# Antibody swaps against an AMP-activated protein kinase glycogen-binding domain-containing protein

The target is an AMP-activated protein kinase glycogen-binding domain-containing protein from Poales: FSETISTAGLVHNAICMLTYRHELGMNYNFICPDLIVGSCLQLAYMFWILGYNLNEGHQLLQSKRPSFPKLEAIKLATADILTGLSKNCITLKWKNSSCSSVEISGLDIGWGQKIPLAYDEEKKAWFLERELPEGRYEYKYVVDGNWVCNEHEMKTKPNADGHVNNYIQVARDGTSDEEKAMRERLTGPDPDLTKEERLMIKEYLEQYTEQ

The starting antibody Fv, with each chain numbered sequentially: VH: EVQLVESGGGLIQPGGSLRLSCAASGLHHQVLQHSWVRQAPGKGLEWVSVIFFGDIEFYADSVKGRFTISRDNSKNTLYLQMNSLRAEDTAVYYCARRGLFRDSWGQGTLVTVSS VL: DIQMTQSPSSLSASVGDRVTITCQASQDTNMFFNWYQQKPGKAPKLLIYDDSRLETGVPSRFSGSGSGTDFTFTISSLQPEDIATYYCQQGGGAGLTFGQGTRLEIK

Predicted structure:
């Protein structure tokens, strides 16, 4: 017998995941910006569930207490829920047959887990094919237990600790004219949702918790 | 699954105050909205107040300024502070709790405002 | 506050009849509407939410529809256990206003 998660929890998770994918290009299981998520979550709930126009809901929230929700993040999350994130298959490659294992950490799974690459005897290289939503992802190879960047793939600049990772930019692919128009409306200055669009968002949030 | 139990009703004189409580028991979930609804004897349902996620609260015009809704999530309890009570506030007061697909109501608590 | 006007205020029908109750809001708020059933001495029970969706465990003979300011609740084939008072409600936003109710009886 499974427990249902509250709609507030669903909204929080959806905003965190969609916002991070667009802004950071990373999947952070342990980080959600609590300071901005609180007021964003309240306003998104009013917008998605309660039926408020986004700008009117923002004004109402401000009238009851000081708050500074990120409206553009809510607009982007709304557009992503209703049109879906474009997914592209990427291929990552390690061209060295002298090692016995190659794994990747980062991407959409975070730094605490690893994805093994498969060795292709014909190409004499290790490969990972993975469908990723559009966004920017950092990753690093683990070759026979050693953490290393692939010099033939894009690399970050050193951070404050001197660490360097690989990165990949997964672009949005194959957007129809209908999807473009919807996204432009939803990310514009006065996005408004129909009742049908709100039902689609509610259904998305329900299905998300079942994953 | 979730059971709601109201308490704090009783007989009070006009101008008096009461605080109603609504305790939830059973499986613990975050709540989208909690509300108080009242029903005068022989009459229809009248919405009194609602508190949404994020502590956004609204009141019916007939109680605005006199009643205050609040909740304590650590105790899973909803409150209605009723001040400056009037005879027309006499009713059974229900609490109601709504999740995404589930609606729960308590059994009601009677408030009688009479001299 | 939004005013919700139900019609009729009372209704008698036979088992098996199609029953229709209407609800009109004083203005279009773009909010969802709910329908409740209340039997004497009992708390209200949600039947229809978000204009037309059935609550878990509610028989399919109950339905809701409508748009704008005009909403309709239908029992396709009245059963003896459907004797109750029915309420429409604006289900969100700043006011969760109920209609005045429709008392349904069996002839």
């Amino acid at each position: 017998f499974s427990e249902t998660i509250s709609t507030a929890g669903l909204v929080h998770n959806a905003i965190c995941m969609l916002t991070y994918r667009h802004e950071l290009g990373m999947n952070y299981n342990f980080i959600c910006p609590d300071l901005i998520v609180g007021s964003c979550l309240q306003l998104a709930y009013m917008f998605w569930i309660l039926g408020y126009n986004l700008n009117e809901g923002h004004q109402l929230l401000q009238s009851k207490r000081p708050s500074f929700p990120k409206l553009e993040a809510i607009k982007l999350a709304t557009a992503d829920i209703l049109t879906g994130l474009s997914k592209n298959c990427i291929t990552l490659k390690w061209k060295n047959s002298s090692c016995s294992s190659v794994e990747i950490s980062g991407l959409d799974i975070g730094w605490g887990q690893k994805i093994p690459l498969a060795y292709d005897e014909e190409k004499k290289a290790w490969f990972l094919e993975r469908e990723l939503p559009e966004g920017r992802y950092e990753y690093k190879y683990v070759v026979d237990g050693n953490w290393v960047c692939n010099e033939h793939e894009m690399k970050t600049k050193p951070n404050a600790d001197g660490h360097v990772n690989n990165y990949i930019q997964v672009a949005r692919d194959g957007t129809s004219d209908e999807e473009k128009a919807m996204r432009e409306r939803l990310t514009g200055p006065d996005p408004d949702l129909t009742k049908e669009e709100r039902l689609m968002i509610k259904e998305y949030l329900e299905q998300y918790t079942e994953q | 699954e979730v059971q709601l139990v109201e308490s704090g009703g009783g007989l009070i004189q006009p101008g008096g105050s009461l605080r109603l409580s609504c305790a939830a028991s059973g499986l613990h979930h975050q709540v989208l909205q909690h509300s108080w609804v009242r029903q005068a004897p022989g009459k229809g349902l009248e919405w009194v107040s609602v508190i949404f996620f994020g502590d956004i609260e609204f009141y019916a015009d007939s109680v605005k300024g006199r009643f205050t809704i609040s909740r304590d999530n650590s105790k899973n309890t909803l409150y209605l502070q009723m001040n400056s009570l009037r005879a027309e506030d006499t009713a059974v007061y229900y609490c109601a709790r709504r999740g995404l697909f589930r609606d729960s109501w308590g059994q009601g608590t009677l408030v009688t405002v009479s001299s | 506050d939004i005013q919700m006007t139900q019609s009729p205020s009372s209704l008698s029908a036979s088992v098996g009849d199609r029953v229709t109750i209407t609800c009109q809001a004083s203005q279009d708020t773009n909010m969802f509407f709910n329908w409740y059933q209340q039997k004497p001495g009992k708390a209200p029970k949600l039947l229809i939410y978000d204009d037309s969706r059935l609550e878990t465990g509610v028989p399919s003979r109950f339905s809701g529809s409508g748009s704008g300011t005009d909403f309709t609740f239908t029992i396709s084939s009245l059963q003896p256990e459907d004797i109750a008072t029915y309420y429409c409600q604006q289900g969100g936003g700043a006011g969760l206003t109920f209609g005045q109710g429709t008392r349904l009886e069996i002839k």

All structures and binding outcomes here are computed predictions, and none has been measured.

## CDR-L1 and the first two heavy loops

Heavy Phe58 rests against the target's Leu60, while light Asn30 grazes its Leu193, Lys195 and Arg198. Does leucine in place of heavy Phe58, together with serine in place of light Asn30, help or harm binding? Neither, really, in the prediction, so the starting design remains the current lead. The leucine has no steady contact, the serine only brushes Lys195, and heavy Ile56 leaves the target's Leu61. These contacts appear dispensable in this pose.

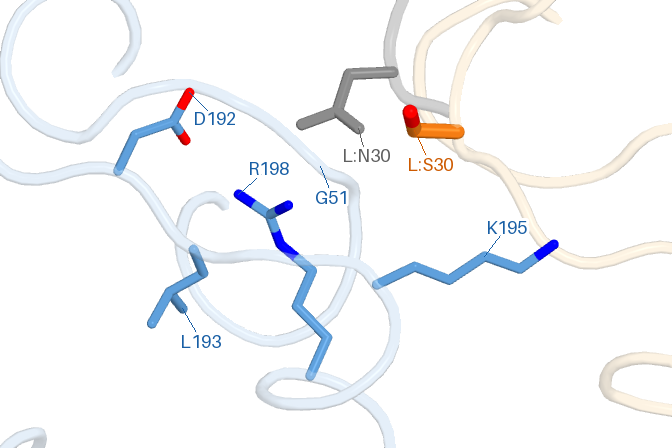
Serine in place of light Asn30 near the target's Leu193, Lys195 and Arg198, with the old side chain gray, the new one orange and target residues blue. Dashes in these pictures mark polar contacts in a single prediction; the text follows the consensus of the predictions, so the two can differ.

Light Phe32 lies against the target's Lys195, Arg198, Leu199 and Lys202. With isoleucine in its place, does the candidate bind more or less avidly than the current lead? Far less avidly, by prediction, and no reliable pose emerges. A flat ring can cover leucine and the long carbon stems of lysine and arginine, which a smaller, branched side chain probably cannot match.

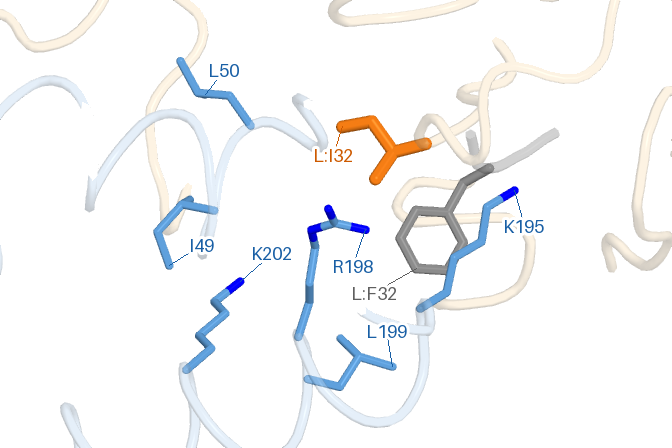
Isoleucine in place of light Phe32, with the target's Lys195, Arg198, Leu199 and Lys202.

Does valine in place of heavy Leu32, which leans on the target's Tyr45, compromise binding? No, predicted binding is intact, though no better, and the lead stands. Valine still reaches Tyr45, so leucine's extra carbon seems unnecessary.

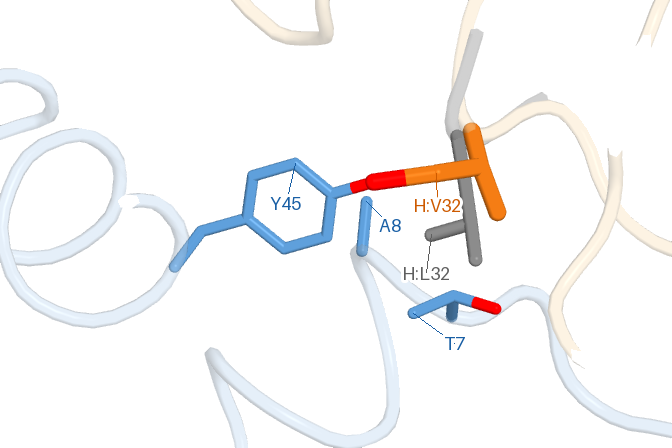
Valine in place of heavy Leu32, with the target's Thr7, Ala8 and Tyr45.

Heavy Glu57 makes a backbone hydrogen bond to the target's Lys64. Is binding enhanced by arginine in its place? No, it is predicted to be greatly diminished, and the complex cannot be modelled with confidence. Arginine could make the same backbone bond, so charge is a likelier cause: the swap brings a positive group toward the target's Lys64 and Arg65.

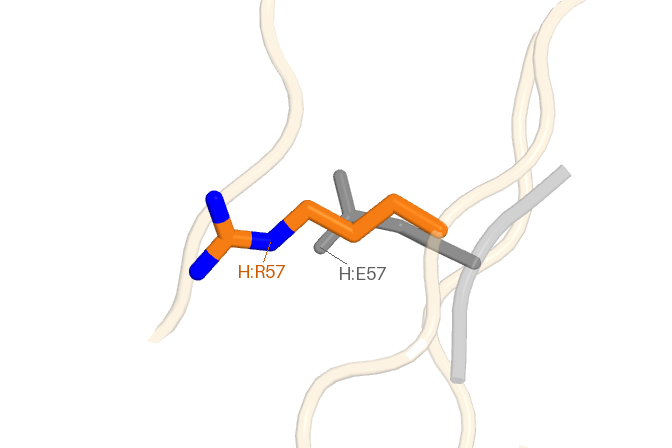
Arginine in place of heavy Glu57, with no target residue close enough to draw.

## CDR-H1 and light position 30

Heavy Leu27 has no lasting contact with the target. Does tyrosine in its place help or harm? Neither, according to the model, and the swap is dropped. The larger ring finds no steady partner either, suggesting that this position lies outside the working interface.

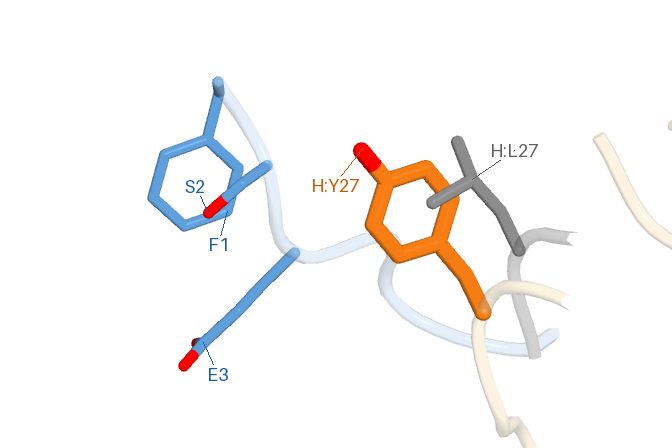
Tyrosine in place of heavy Leu27, with the target's Phe1, Ser2 and Glu3.

Would glutamine in place of light Asn30, which skims the target's Leu193, Lys195 and Arg198, make binding more or less avid? About equally avid, as computed, so asparagine stays. Glutamine just grazes Lys195, and its longer reach apparently adds nothing useful.

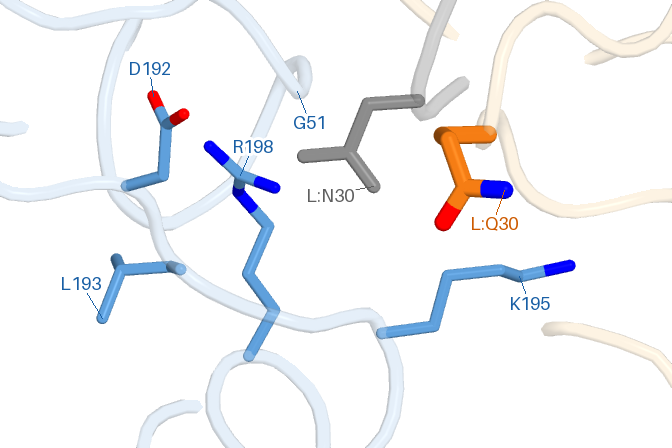
Glutamine in place of light Asn30, with the target's Leu193, Lys195 and Arg198.

Is binding compromised by isoleucine in place of heavy Leu27, which has no steady target partner? No, it is expected to hold at about the same level, and the lead is unchanged. Like leucine and tyrosine, isoleucine stays clear of the target, which probably explains the indifference.

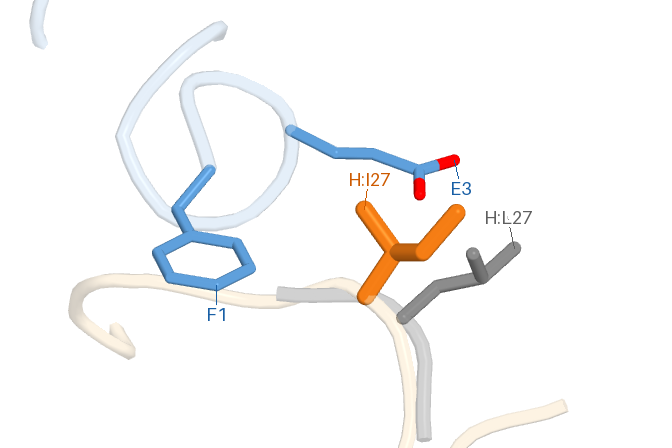
Isoleucine in place of heavy Leu27, with the target's Phe1 and Glu3.

Does glutamate in place of heavy Leu32, the residue resting on the target's Tyr45, enhance binding? Yes, predicted binding is enhanced, and this candidate becomes the current lead. Glutamate only brushes Tyr45, so its contacts in this model do not explain the gain. Taken with the valine result, it suggests that close hydrophobic packing is not needed here.

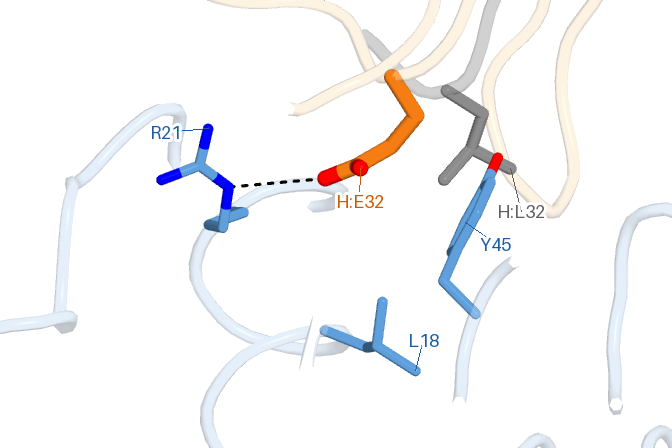
Glutamate in place of heavy Leu32, with the old binder laid onto the new pose and the target's Leu18, Arg21 and Tyr45.

## CDR-H3 and CDR-L1

In the current lead, heavy Phe101 sits against the target's Glu206 and Thr209. Does histidine in its place help or harm? Neither, as modelled, so phenylalanine is kept. Histidine retains the Glu206 contact but not the one with Thr209, and heavy Glu32 gains a hydrogen bond to the target's Thr7. A smaller, more polar ring seems adequate at this acidic patch.

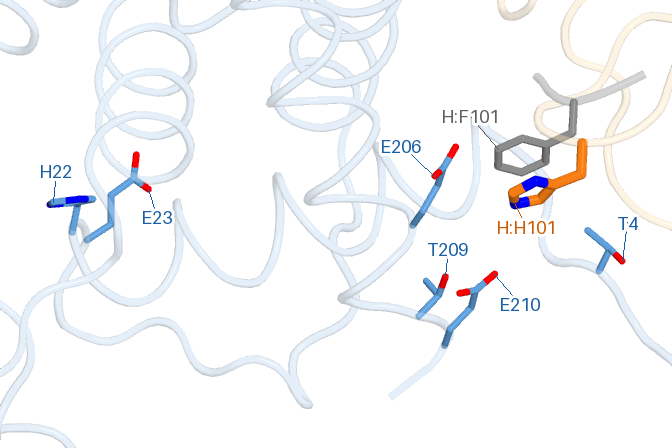
Histidine in place of heavy Phe101, with the target's Glu206, Thr209 and Glu210.

Light Asn30 now donates a hydrogen bond to the backbone of the target's Leu193. With tryptophan in its place, is binding more or less avid? Less avid, by prediction, and the swap is discarded. Tryptophan merely grazes the target's Gly51, Lys195 and Arg198. The Leu193 bond is gone, as is the backbone bond from heavy Gly54 to the target's Arg65. Since serine and glutamine are tolerated in the starting design, the bulky ring may be disturbing the fit.

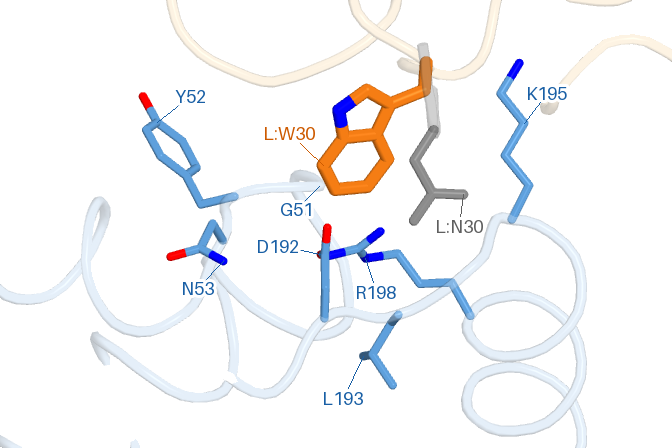
Tryptophan in place of light Asn30, with the target's Gly51, Leu193, Lys195 and Arg198.

Heavy Arg102 has no consistent target contact, whereas light Phe32 covers the target's Lys195, Arg198 and Leu199. Does glycine in place of heavy Arg102, combined with aspartate in place of light Phe32, compromise binding? Yes, predicted binding is compromised, with no dependable pose, and both swaps are dropped. Losing the ring is a plausible cause, given the isoleucine result, even though aspartate complements the nearby positive charges. Glycine could also loosen CDR-H3, and the two effects cannot be separated.

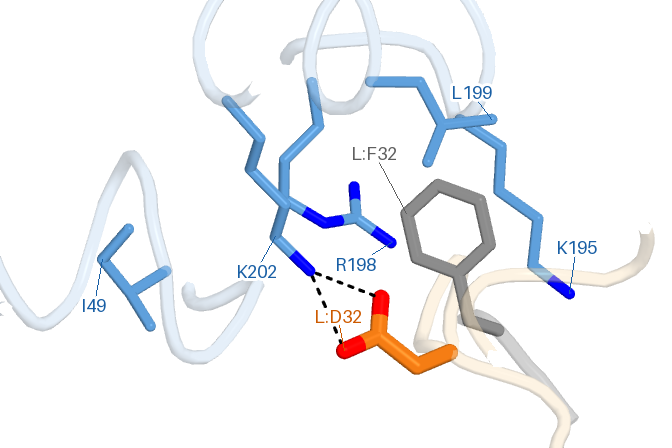
Aspartate in place of light Phe32, with the target's Lys195, Arg198, Leu199 and Lys202.

## CDR-L3 and the first two heavy loops

Heavy Glu57 bonds through its backbone to the target's Lys64, and light Gly92 lightly touches the target's Leu50. Is binding enhanced by aspartate in place of heavy Glu57 together with arginine in place of light Gly92? Yes, the model predicts so, and both swaps enter the current lead. Aspartate keeps the backbone bond and the negative charge. Arginine forms a salt bridge with the target's Glu56 and a hydrogen bond to its Gly51 backbone.

The pose also shifts: heavy Leu100 meets the target's Leu205, and heavy Phe101 meets its Lys202 and Glu203. Meanwhile, light Phe32 leaves the target's Arg198, and light Arg53 loses a salt bridge to its Glu206. The new arginine's bonds may contribute, but neither swap is tested alone.

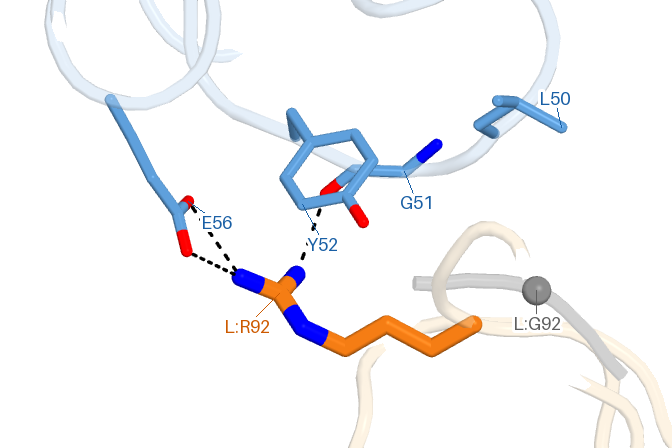
Arginine in place of light Gly92, with the target's Leu50, Gly51, Tyr52 and Glu56.

Does leucine in place of heavy Phe52, which now lies against the target's Met46, help or harm? Neither, really, in the calculation, and the lead stands. Leucine settles on the target's Gln42, while heavy Ile56 picks up its Arg65. An aromatic ring appears optional here.

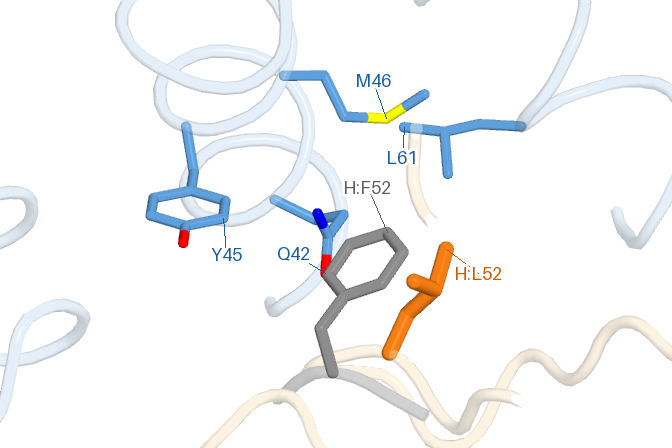
Leucine in place of heavy Phe52, with the target's Gln42, Tyr45, Met46 and Leu61.

Heavy Val31 presses against the target's Tyr45. Does asparagine in its place give more or less avid binding? Equally avid, more or less, by prediction, so valine stays. Asparagine only skims the target's Ala8, Leu41 and Tyr45, implying that little depends on tight packing at this position.

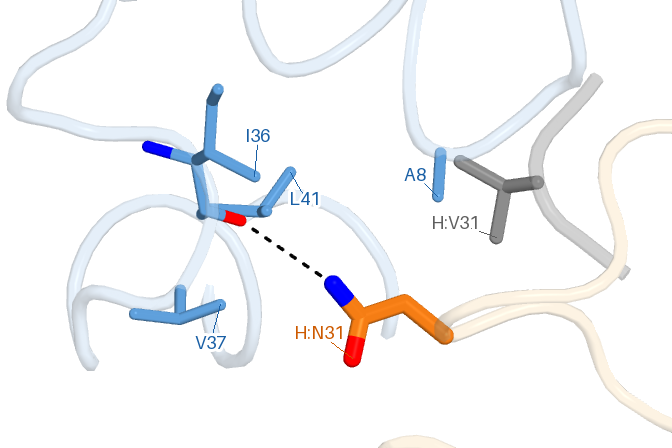
Asparagine in place of heavy Val31, with the old binder laid onto the new pose and the target's Ala8, Ile36, Val37 and Leu41.

Does arginine in place of light Gly91, which just brushes the target's Leu50, compromise binding? It doesn't; it is predicted to strengthen it, and the candidate becomes the current lead. The arginine lies near the target's Lys202, a like charge that would normally repel it, so the contacts do not account for the gain.

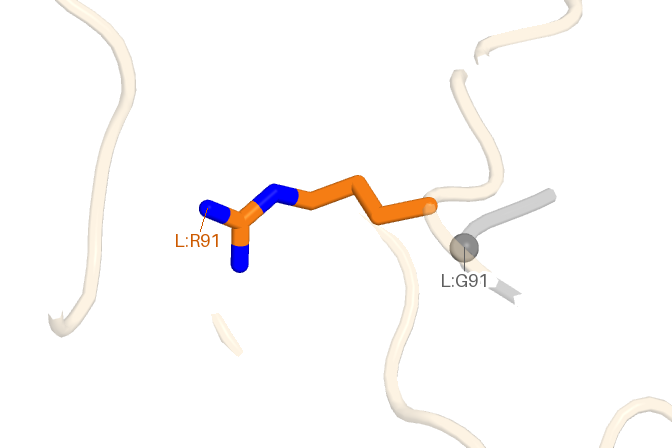
Arginine in place of light Gly91, with no target residue close enough to draw.

In this lead, heavy Phe52 rests on the target's Leu50. Is binding enhanced by methionine in its place? No, it is essentially unaltered in the prediction, and phenylalanine stays. Methionine touches both Leu50 and the target's Tyr52. As with leucine, another sizeable hydrophobic side chain seems to serve equally well.

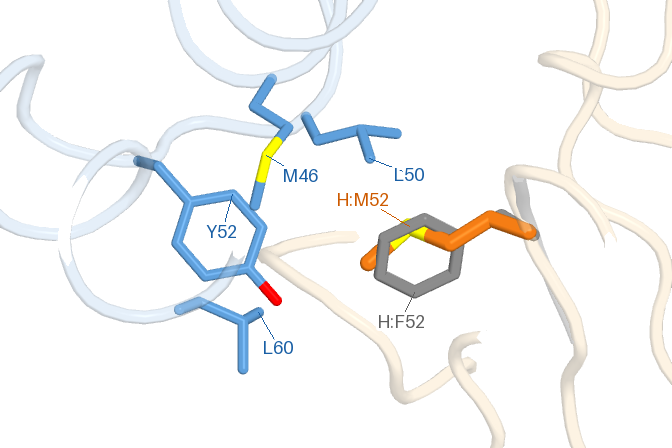
Methionine in place of heavy Phe52, with the target's Met46, Leu50, Tyr52 and Leu60.

## The whole interface

The best design carries heavy Glu32 and Asp57 with light Arg91 and Arg92: VH: EVQLVESGGGLIQPGGSLRLSCAASGLHHQVEQHSWVRQAPGKGLEWVSVIFFGDIDFYADSVKGRFTISRDNSKNTLYLQMNSLRAEDTAVYYCARRGLFRDSWGQGTLVTVSS VL: DIQMTQSPSSLSASVGDRVTITCQASQDTNMFFNWYQQKPGKAPKLLIYDDSRLETGVPSRFSGSGSGTDFTFTISSLQPEDIATYYCQQRRGAGLTFGQGTRLEIK

It is predicted to bind far better than the start, with moderate confidence in the modelled interface.

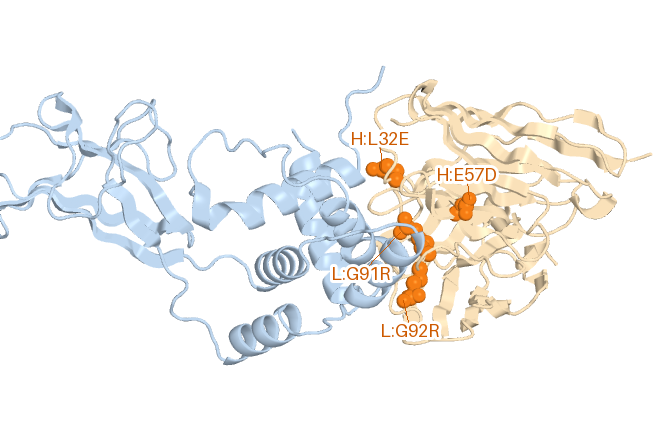
The final complex, with the target pale blue, the binder pale orange and side chains that differ from the start as orange spheres.

What does this target want from a binder? The predictions favor hydrophobic cover for its Tyr45, Met46, Leu50, Leu60 and Leu61, supplied largely by heavy Phe52, Phe53 and Phe58 and light Met31. Heavy position 52 also accepts leucine or methionine. On the target's helix from Lys195 to Glu206, they favor the ring of light Phe32, with heavy Leu100 and Phe101 packed alongside.

Polar contacts surround this packing. In the final model, light Asp50, Asp51, Arg53 and Arg92 pair with the target's Lys202, Lys195, Glu203 and Glu56 respectively, and heavy Asp55 pairs with its Arg65. Glutamate is favored at heavy position 32, where it ends up hydrogen bonding to the target's Ser6 and the backbone of its Thr7 and Ala8. The predictions also favor an acid at heavy 57, a modest polar side chain at light 30 and, for unclear reasons, arginine at light 91. They argue against giving up the ring at light 32, putting arginine at heavy 57 or placing tryptophan at light 30.